Client: Which surface of the target, DNA polymerase III subunit psi, does this nanobody cover?

The target is: MQGEIAIAIPAHVRLVMVANDLPALTDPLVSDVLRALTVSPDQVLQLTPEKIAMLPQGSRCNSWRLGTDEPLSLEGAQVASPALTELRANPTARAALWQQICTYEHDFFPRND

The starting binder is: EVQLVESGGRLVRTGGSLRLSCAASGFTSSTIAVGWFRQAPGKEREVVAAIFSESGLTTHASFVKGRFTISRDNAKNTVYLQMNSLKPEDTAVYYCAARALRNGNPNTAKLYWGQGTQVTVSS

In silico complex, binder last:
């Protein structure tokens, strides 16, 4: 019997990261963004766009999508940027991401969701 | 406690130059990013430029490309915004801002703001 992966977001996850090419969480720019979002690497669930569609409808977690155009159907705060390669090369793309992050003056993510 | 003090805002003519300074105190290794926002009357506060701590990469908004340069002097805990080729539409209050972890806790971060410094660019 094929295992059907009903990907539930584990309770410890505070950020879903969506990208076609998932970045290393140790990348210094990724580290800067995660710290700004108040998320440690062990609280990140990395999914491709194909796998995000496997989440149950109404799933809730804050998210960062990189290099994808469609807003996620995930509830919670969402930030968006180009793929990491573009983000690393383009200071304007970084400024746009920073602007989104800075709409949260205290904690990026509201309490326990 | 983190404190940010801006200086250098003043009236300048179109085409002029100006350097803003932001002296920071109370920061530790938990600082994530430091930079500048601006707010013109009736508009939302917007990013001008910032420097990220781990990557060392800078950001700048599309409207300032080529005219403004952000830099920092770690020995002085000071961040600078060099503004060249100023235009009347650059008129705004400029705020220094920093994102830093509270008490070094990776699960909490706060955005700290200076009091702002007025930049006015006349035609």
């Amino acid at each position: 019997m094929q295992g059907e992966i009903a990907i539930a977001i584990p309770a410890h996850v505070r950020l879903v990261m969506v990208a076609n090419d998932l970045p290393a969480l140790t990348d210094p720019l990724v580290s800067d963004v995660l710290r700004a979002l108040t998320v440690s690497p062990d609280q990140v669930l990395q999914l491709t766009p194909e796998k995000i569609a496997m989440l149950p409808q109404g799933s809730r977690c804050n998210s960062w999508r990189l290099g994808t155009d469609e807003p996620l159907s995930l509830e919670g705060a969402q930030v968006a940027s180009p793929a990491l390669t573009e983000l690393r090369a383009n200071p304007t793309a970084r400024a746009a991401l920073w602007q989104q992050i800075c709409t949260y003056e205290h904690d990026f993510f509201p309490r326990n969701d | 406690e983190v404190q940010l003090v801006e200086s250098g805002g003043r009236l300048v003519r179109t085409g002029g130059s100006l350097r803003l300074s932001c002296a920071a105190s109370g920061f530790t290794s938990s600082t994530i990013a430091v930079g500048w926002f601006r707010q013109a009357p009736g508009k939302e506060r917007e990013v001008v430029a910032a420097i990220f701590s781990e990557s060392g990469l800078t950001t700048h908004a599309s409207f300032v490309k080529g005219r403004f340069t952000i830099s920092r002097d770690n020995a002085k805990n000071t961040v600078y915004l060099q503004m060249n080729s100023l235009k009347p539409e650059d008129t705004a209050v400029y705020y220094c801002a920093a994102r830093a972890l509270r008490n070094g806790n990776p699960n909490t971060a706060k955005l700290y703001w200076g009091q702002g410094t007025q930049v006015t660019v006349s035609s």

Consultant: It covers two helical stretches, around target Pro28 to Ala36 and Arg88 to Cys102, plus the loop after the second. All structures and binding changes here are computed predictions, with no laboratory measurement behind them. Numbering runs sequentially along each chain rather than following an antibody scheme. Substitutions are always in the binder, and each design is compared with its parent, the best design so far.

Client: What do Leu101Phe and Thr108Ser do to binding?

Consultant: They strengthen predicted binding, and both carry forward. In CDR3, Leu101 only grazes target Arg35, whereas Phe101 packs against it, plausibly because a flat ring suits arginine's flat guanidinium group. Ser108 stays marginally in touch with target Thr38 and drops a faint contact with target Asp107. Neither substitution can take sole credit.

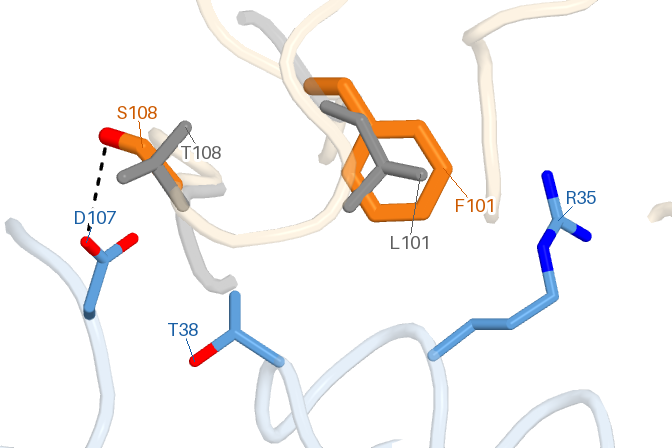
Leu101Phe and Thr108Ser, with old side chains in gray, new ones in orange, and target Arg35, Thr38 and Asp107 in blue. Here and below, any dashes link polar atoms that lie close in one sampled model; the text follows the consensus of the predictions, so the two can differ.

Client: Consider Ser30Pro, Ile32Leu and Ser53Val. Do they raise, lower or preserve binding?

Consultant: They lower it in the prediction, so the parent stays. In CDR1, Leu32 keeps isoleucine's packing against target Arg35 but loses target Ala36, while position 30 remains peripheral. Val53 in CDR2 gains a backbone hydrogen bond to target Asp32, but neighboring binder Glu54 stops packing against target Arg35. The lost packing may outweigh the gains.

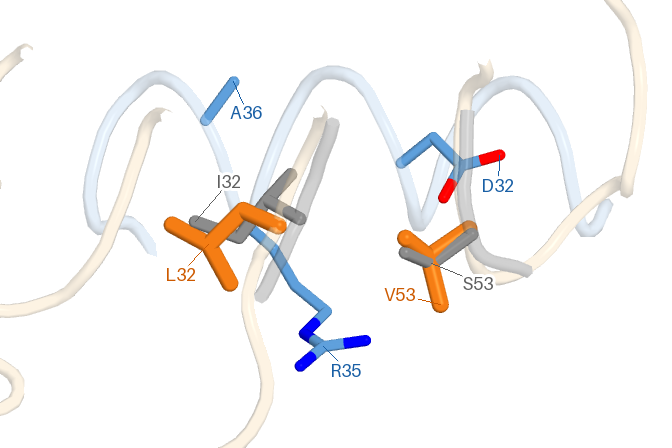
Ile32Leu and Ser53Val beside target Asp32, Arg35 and Ala36.

Client: Is Glu54Ile predicted to improve on the parent?

Consultant: Yes, it is an improvement and becomes the parent. This CDR2 position gives up a salt bridge with target Arg35 but keeps its backbone hydrogen bond to target Asp32. Its packing spreads from target Asp32 and Arg35 to include Pro28 and Ser31, suggesting that covering this helix is worth more than pairing charges.

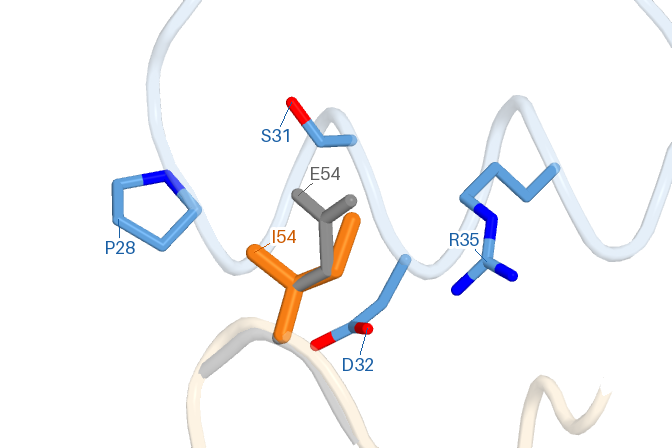
Glu54Ile with target Pro28, Ser31, Asp32 and Arg35.

Client: What do Ile32Phe, Phe52Val and Thr58Leu do?

Consultant: They weaken predicted binding sharply. Phe52 in CDR2 spans both helices, touching target Leu29, Asp32, Arg94 and Trp98, while the smaller valine reaches only Asp32. Binder positions 32 and 58 keep their contacts, so the missing ring is the likeliest cause, though it is not changed alone.

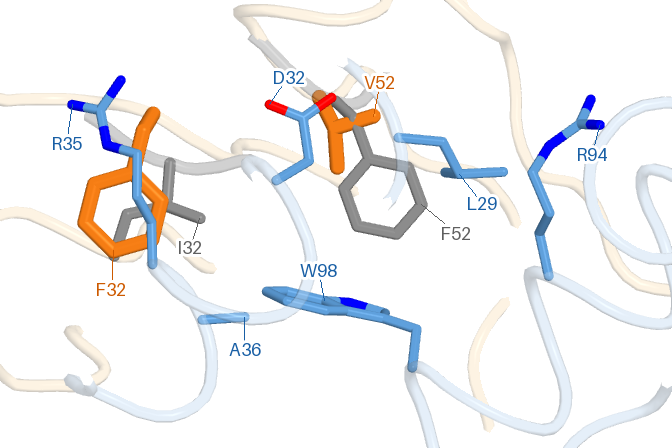
Phe52Val and Ile32Phe among target Leu29, Asp32, Arg35, Ala36, Arg94 and Trp98.

Client: Take Ser53Ala with Leu57Phe. Does binding rise, fall or hold?

Consultant: Predicted binding falls. Binder position 53 hardly meets the target with either side chain. Phe57, also in CDR2, keeps target Arg94 but trades target Leu29 for Arg88, and binder Phe52 loses its own packing against Arg94. The bulkier ring may disturb its neighbor.

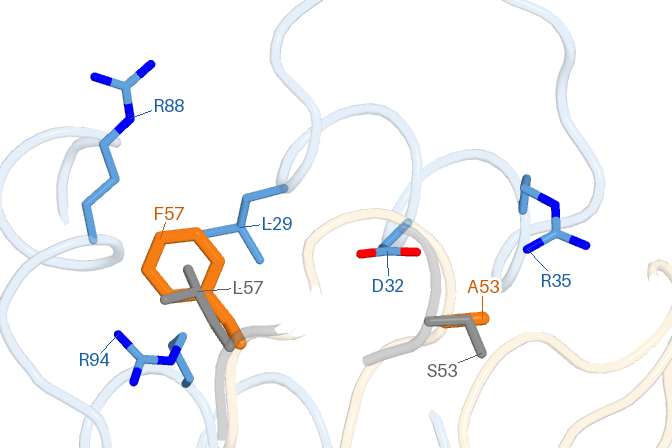
Leu57Phe and Ser53Ala near target Leu29, Asp32, Arg35, Arg88 and Arg94.

Client: Would Arg99Tyr with Ala109Lys be an improvement?

Consultant: No, it is a large predicted step backward. Arg99 in CDR3 hydrogen-bonds to the backbone of target Ala36, Tyr104 and His106, and lies against target Ala36, Trp98 and Ile101. Tyrosine loses all of that and meets target Phe109 instead. Binder Lys109 gains hydrogen bonds to target Ala36 and Thr38, which apparently cannot compensate.

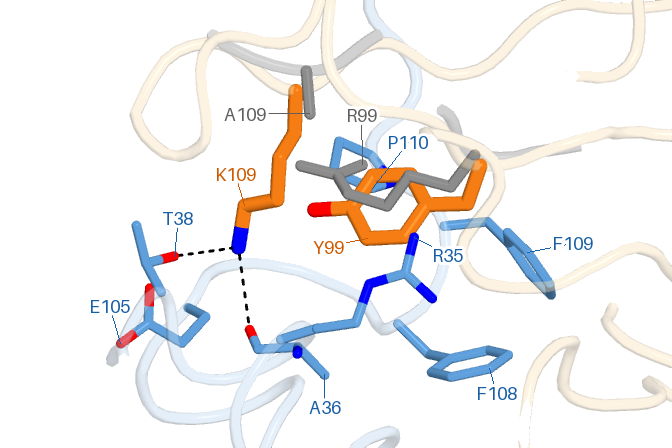
Arg99Tyr and Ala109Lys, with the old binder laid onto the new pose, near target Ala36, Thr38, Glu105 and Phe109.

Client: What does Ile54Pro do to binding?

Consultant: It greatly weakens modelled binding. Isoleucine's packing along the target helix shrinks to glancing contact with Asp32 and Arg35. The backbone hydrogen bond to target Asp32 also goes, consistent with proline having no amide hydrogen to donate. Nearby, binder Phe52 loses target Leu29 and Arg94.

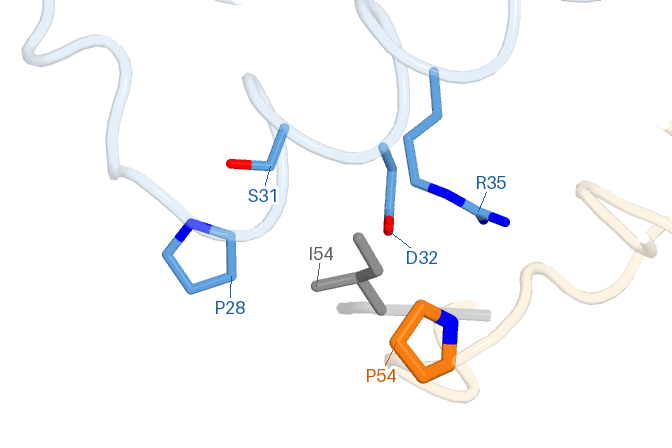
Ile54Pro beside target Pro28, Ser31, Asp32 and Arg35.

Client: Consider Leu57Phe alone. Does it raise, lower or preserve binding?

Consultant: It lowers predicted binding. The ring keeps leucine's contacts with target Leu29 and Arg94 and adds target Arg88, yet binder Phe52 again loses Arg94. An added contact may be a poor bargain when it costs a neighbor one.

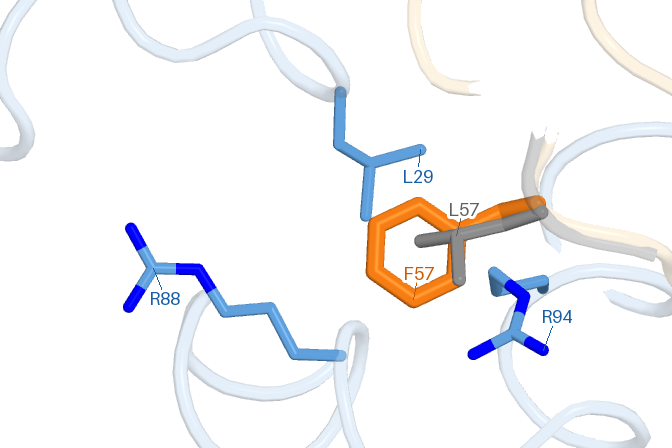
Leu57Phe with target Leu29, Arg88 and Arg94.

Client: Is Phe101Glu expected to beat the parent?

Consultant: No, it is a predicted step backward. A salt bridge replaces the ring's packing against target Arg35, while binder Phe52 loses target Arg94 and binder Arg99 loses target Ile101. As at binder position 54, packing against Arg35 seems more useful than matching its charge, perhaps because water competes for exposed charges.

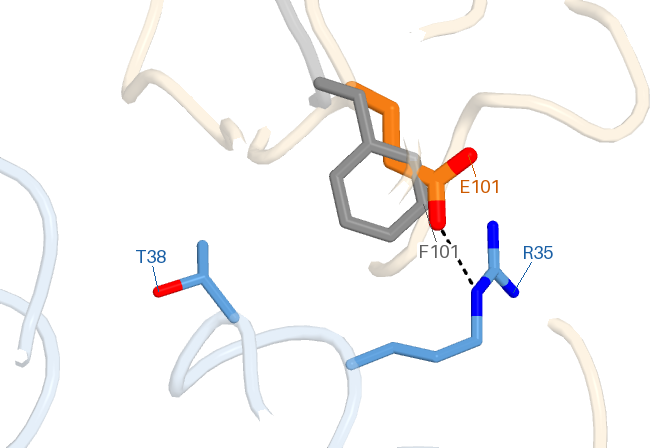
Phe101Glu near target Arg35 and Thr38.

Client: What do Thr31Ile, Leu57Phe and Leu111Asn do together?

Consultant: They strengthen predicted binding, and all three carry forward. In CDR3, Asn111 retains leucine's packing and backbone pairing with target Glu105. It gives up packing against target Cys102, but its amide adds hydrogen bonds to that residue's backbone and to Glu105. Binder position 31 still only brushes target Arg35, and Phe57 adds target Arg88. Since Leu57Phe alone is unfavorable, Asn111 is the likeliest contributor, though it is not isolated.

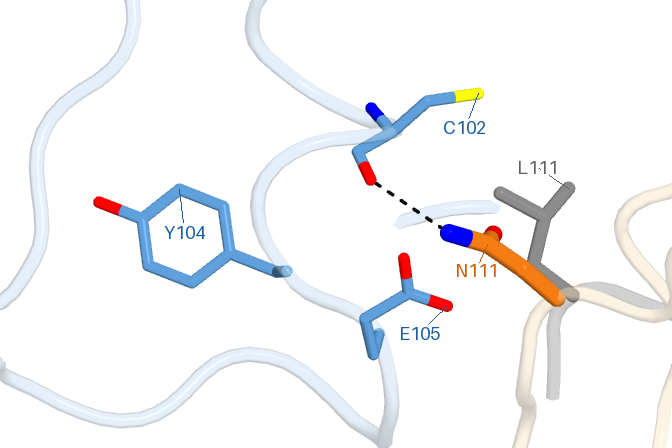
Leu111Asn with target Cys102, Tyr104 and Glu105.

Client: Take Ser53Gly, Ala109Gly and Asn111Leu. Does binding rise, fall or hold?

Consultant: It falls steeply in the prediction. Leu111 keeps the backbone pairing with target Glu105 but cannot make asparagine's side-chain hydrogen bonds. Gly109 retains only part of alanine's backbone bonding to target Asp107, and position 53 stays marginal. The glycines may also loosen their loops, so the blame could be shared.

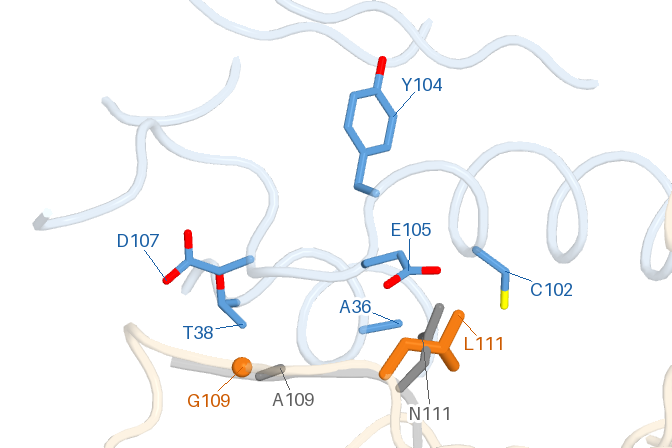
Asn111Leu and Ala109Gly near target Cys102, Tyr104, Glu105 and Asp107.

Client: Would Val34Ile with Ser53Ala improve on the parent?

Consultant: No, the two are predicted to be roughly equal, and the parent stays. Binder position 34 has no consistent target contact either way, and position 53 merely skims target Asp32 and Arg35. Conservative changes seem tolerated where so little is touched.

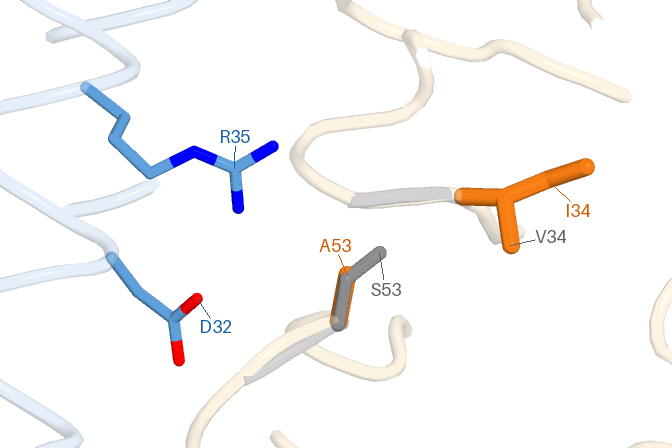
Ser53Ala and Val34Ile, shown with target Asp32 and Arg35.

Client: What do Gly56Lys, Thr58Arg and Asn111Ser do to binding?

Consultant: They weaken computed binding severely. Ser111 still bonds to the backbone of target Cys102 but loses the hold on target Glu105, suggesting that polarity alone is insufficient. The two CDR2 positions keep their contacts, although their added positive charge near target Arg94 could also hurt.

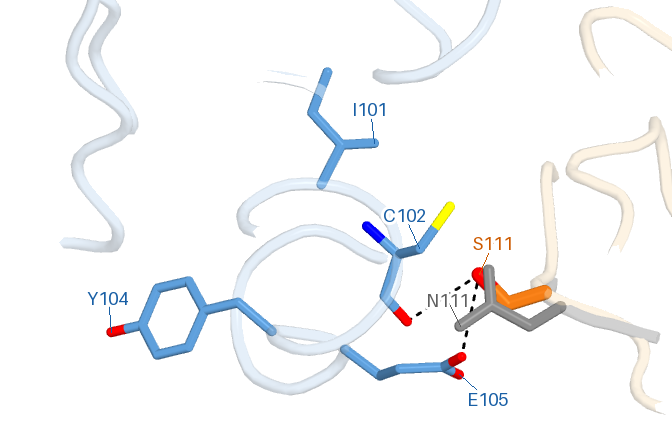
Asn111Ser with target Ile101, Cys102, Tyr104 and Glu105.

Client: Consider Ser55Ile. Does it raise, lower or preserve binding?

Consultant: It lowers predicted binding a great deal. Ser55 in CDR2 nestles against target Pro28 and Leu29 and bonds to target Asp32 through both backbone and hydroxyl. Isoleucine keeps only Pro28, and binder Ile54 loses its backbone bond to Asp32 too. This spot appears to need a small hydrogen-bond donor.

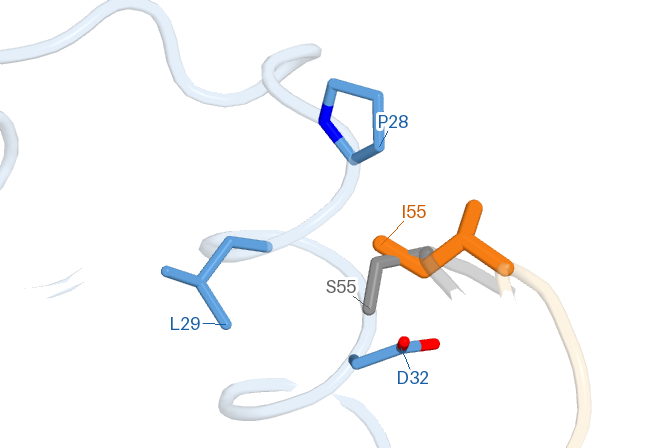
Ser55Ile beside target Pro28, Leu29 and Asp32.

Client: Is the design with Ala33Phe, Ile54Tyr and Thr59Trp an improvement?

Consultant: No, it is predicted to be far worse. In the parent, Ala33 rests on target Trp98, Ile54 on the helix bearing target Asp32, and Thr59 on target Arg94 and Ala95. Three large aromatics may crowd those sites, but the binder's placement is too uncertain for new contacts to explain the result.

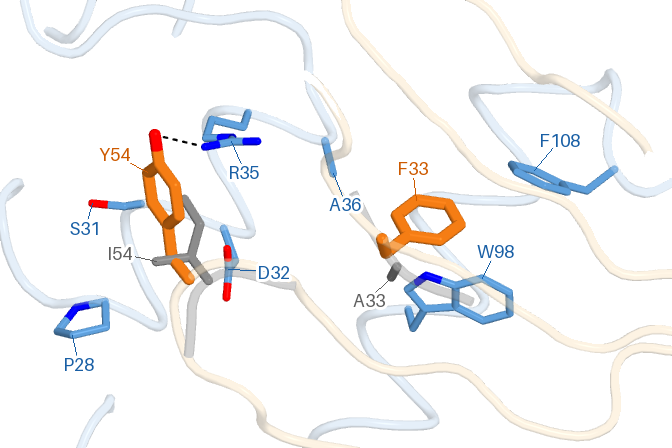
Ile54Tyr and Ala33Phe with target Pro28, Asp32, Arg35 and Trp98.

Client: What do Phe101Tyr and Arg102Leu do?

Consultant: Nothing notable; predicted binding holds steady and the parent stays. Tyr101 preserves the ring packing against target Arg35 and adds a hydrogen bond to it, without evident benefit. Leu102 loses only arginine's faint contact with target His106.

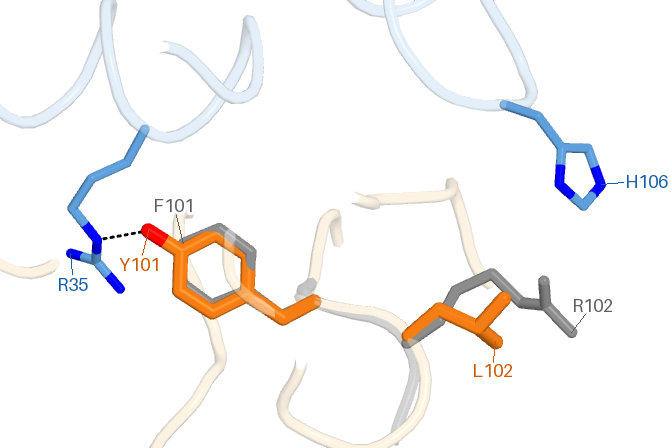
Phe101Tyr and Arg102Leu near target Arg35 and His106.

Client: Take Phe101Tyr with Asn111His. Does binding rise, fall or hold?

Consultant: Modelled binding falls sharply. His111 rests against target Cys102 but loses asparagine's hydrogen bonds to it and to target Glu105. Tyr101 bonds to target Arg35, here without packing. Because that tyrosine is tolerated in the previous design, histidine is the stronger suspect.

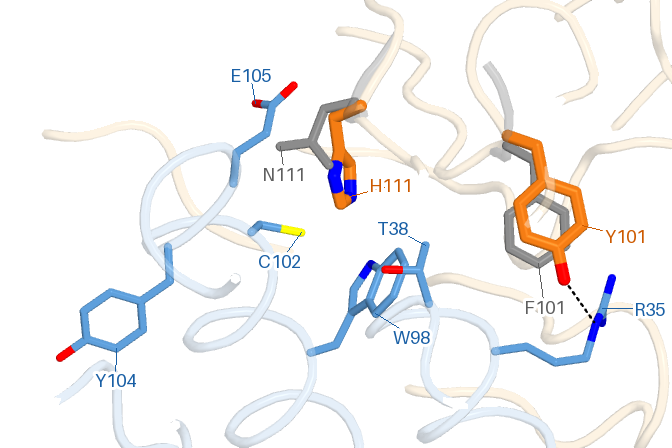
Asn111His and Phe101Tyr with target Arg35, Trp98, Cys102 and Glu105.

Client: Is Arg99Tyr with Phe101Leu predicted to improve on the parent?

Consultant: No, it is a step backward. Tyr99 keeps target Ala36 and Trp98 but loses target Ile101 and the bonds to the backbone of target Tyr104 and Asp107. One hydroxyl probably cannot replace arginine's several donors. Binder Leu101 also gives up the packing against target Arg35, so both substitutions may contribute.

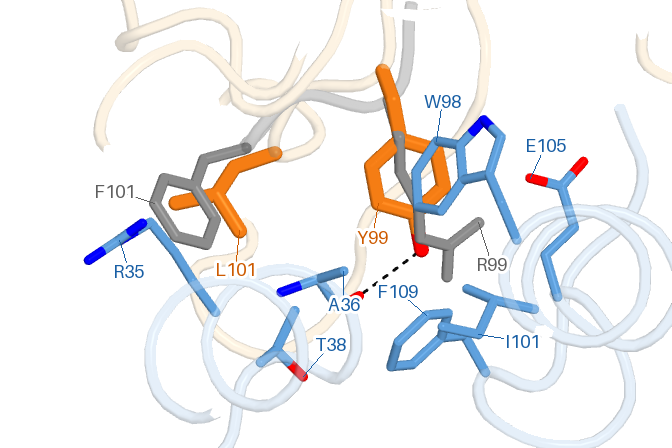
Arg99Tyr and Phe101Leu among target Arg35, Ala36, Thr38, Trp98 and Ile101.

Client: Which design comes out best overall?

Consultant: The one carrying Thr31Ile, Glu54Ile, Leu57Phe, Leu101Phe, Thr108Ser and Leu111Asn. Its predicted binding is far better than the starting binder's, and its interface is confidently modelled.

Its sequence is: EVQLVESGGRLVRTGGSLRLSCAASGFTSSIIAVGWFRQAPGKEREVVAAIFSISGFTTHASFVKGRFTISRDNAKNTVYLQMNSLKPEDTAVYYCAARAFRNGNPNSAKNYWGQGTQVTVSS

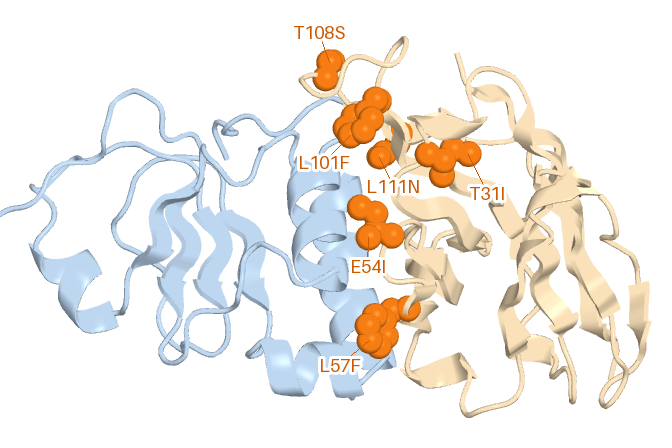
The whole final complex, with the target pale blue, the binder pale orange and side chains that differ from the start as orange spheres.

Client: So what does this target want from a binder?

Consultant: Along the helix bearing target Asp32 and Arg35, the predictions favor hydrophobic packing from binder Ile54, a small hydrogen-bond donor like Ser55, and an aromatic ring at binder position 101. Binder Phe52 bridges to the other helix, where binder Ala33, Phe37 and Ala50 also surround target Trp98. Toward the target's loop, they favor hydrogen bonding: binder Arg99 reaching the target backbone, and binder Asn111 holding target Cys102 and Glu105. The evidence for binder positions 52, 99 and 111 comes from combined substitutions, so it is less direct.

In the binder, they disfavor glutamate in place of packing at 54 or 101, proline at 54 and a bulky hydrophobe at 55. Designs that shrink Phe52 or replace Arg99 or Asn111 also fare poorly. Phe57 is unfavorable when introduced alone, so its presence in the best design is no reason to copy it.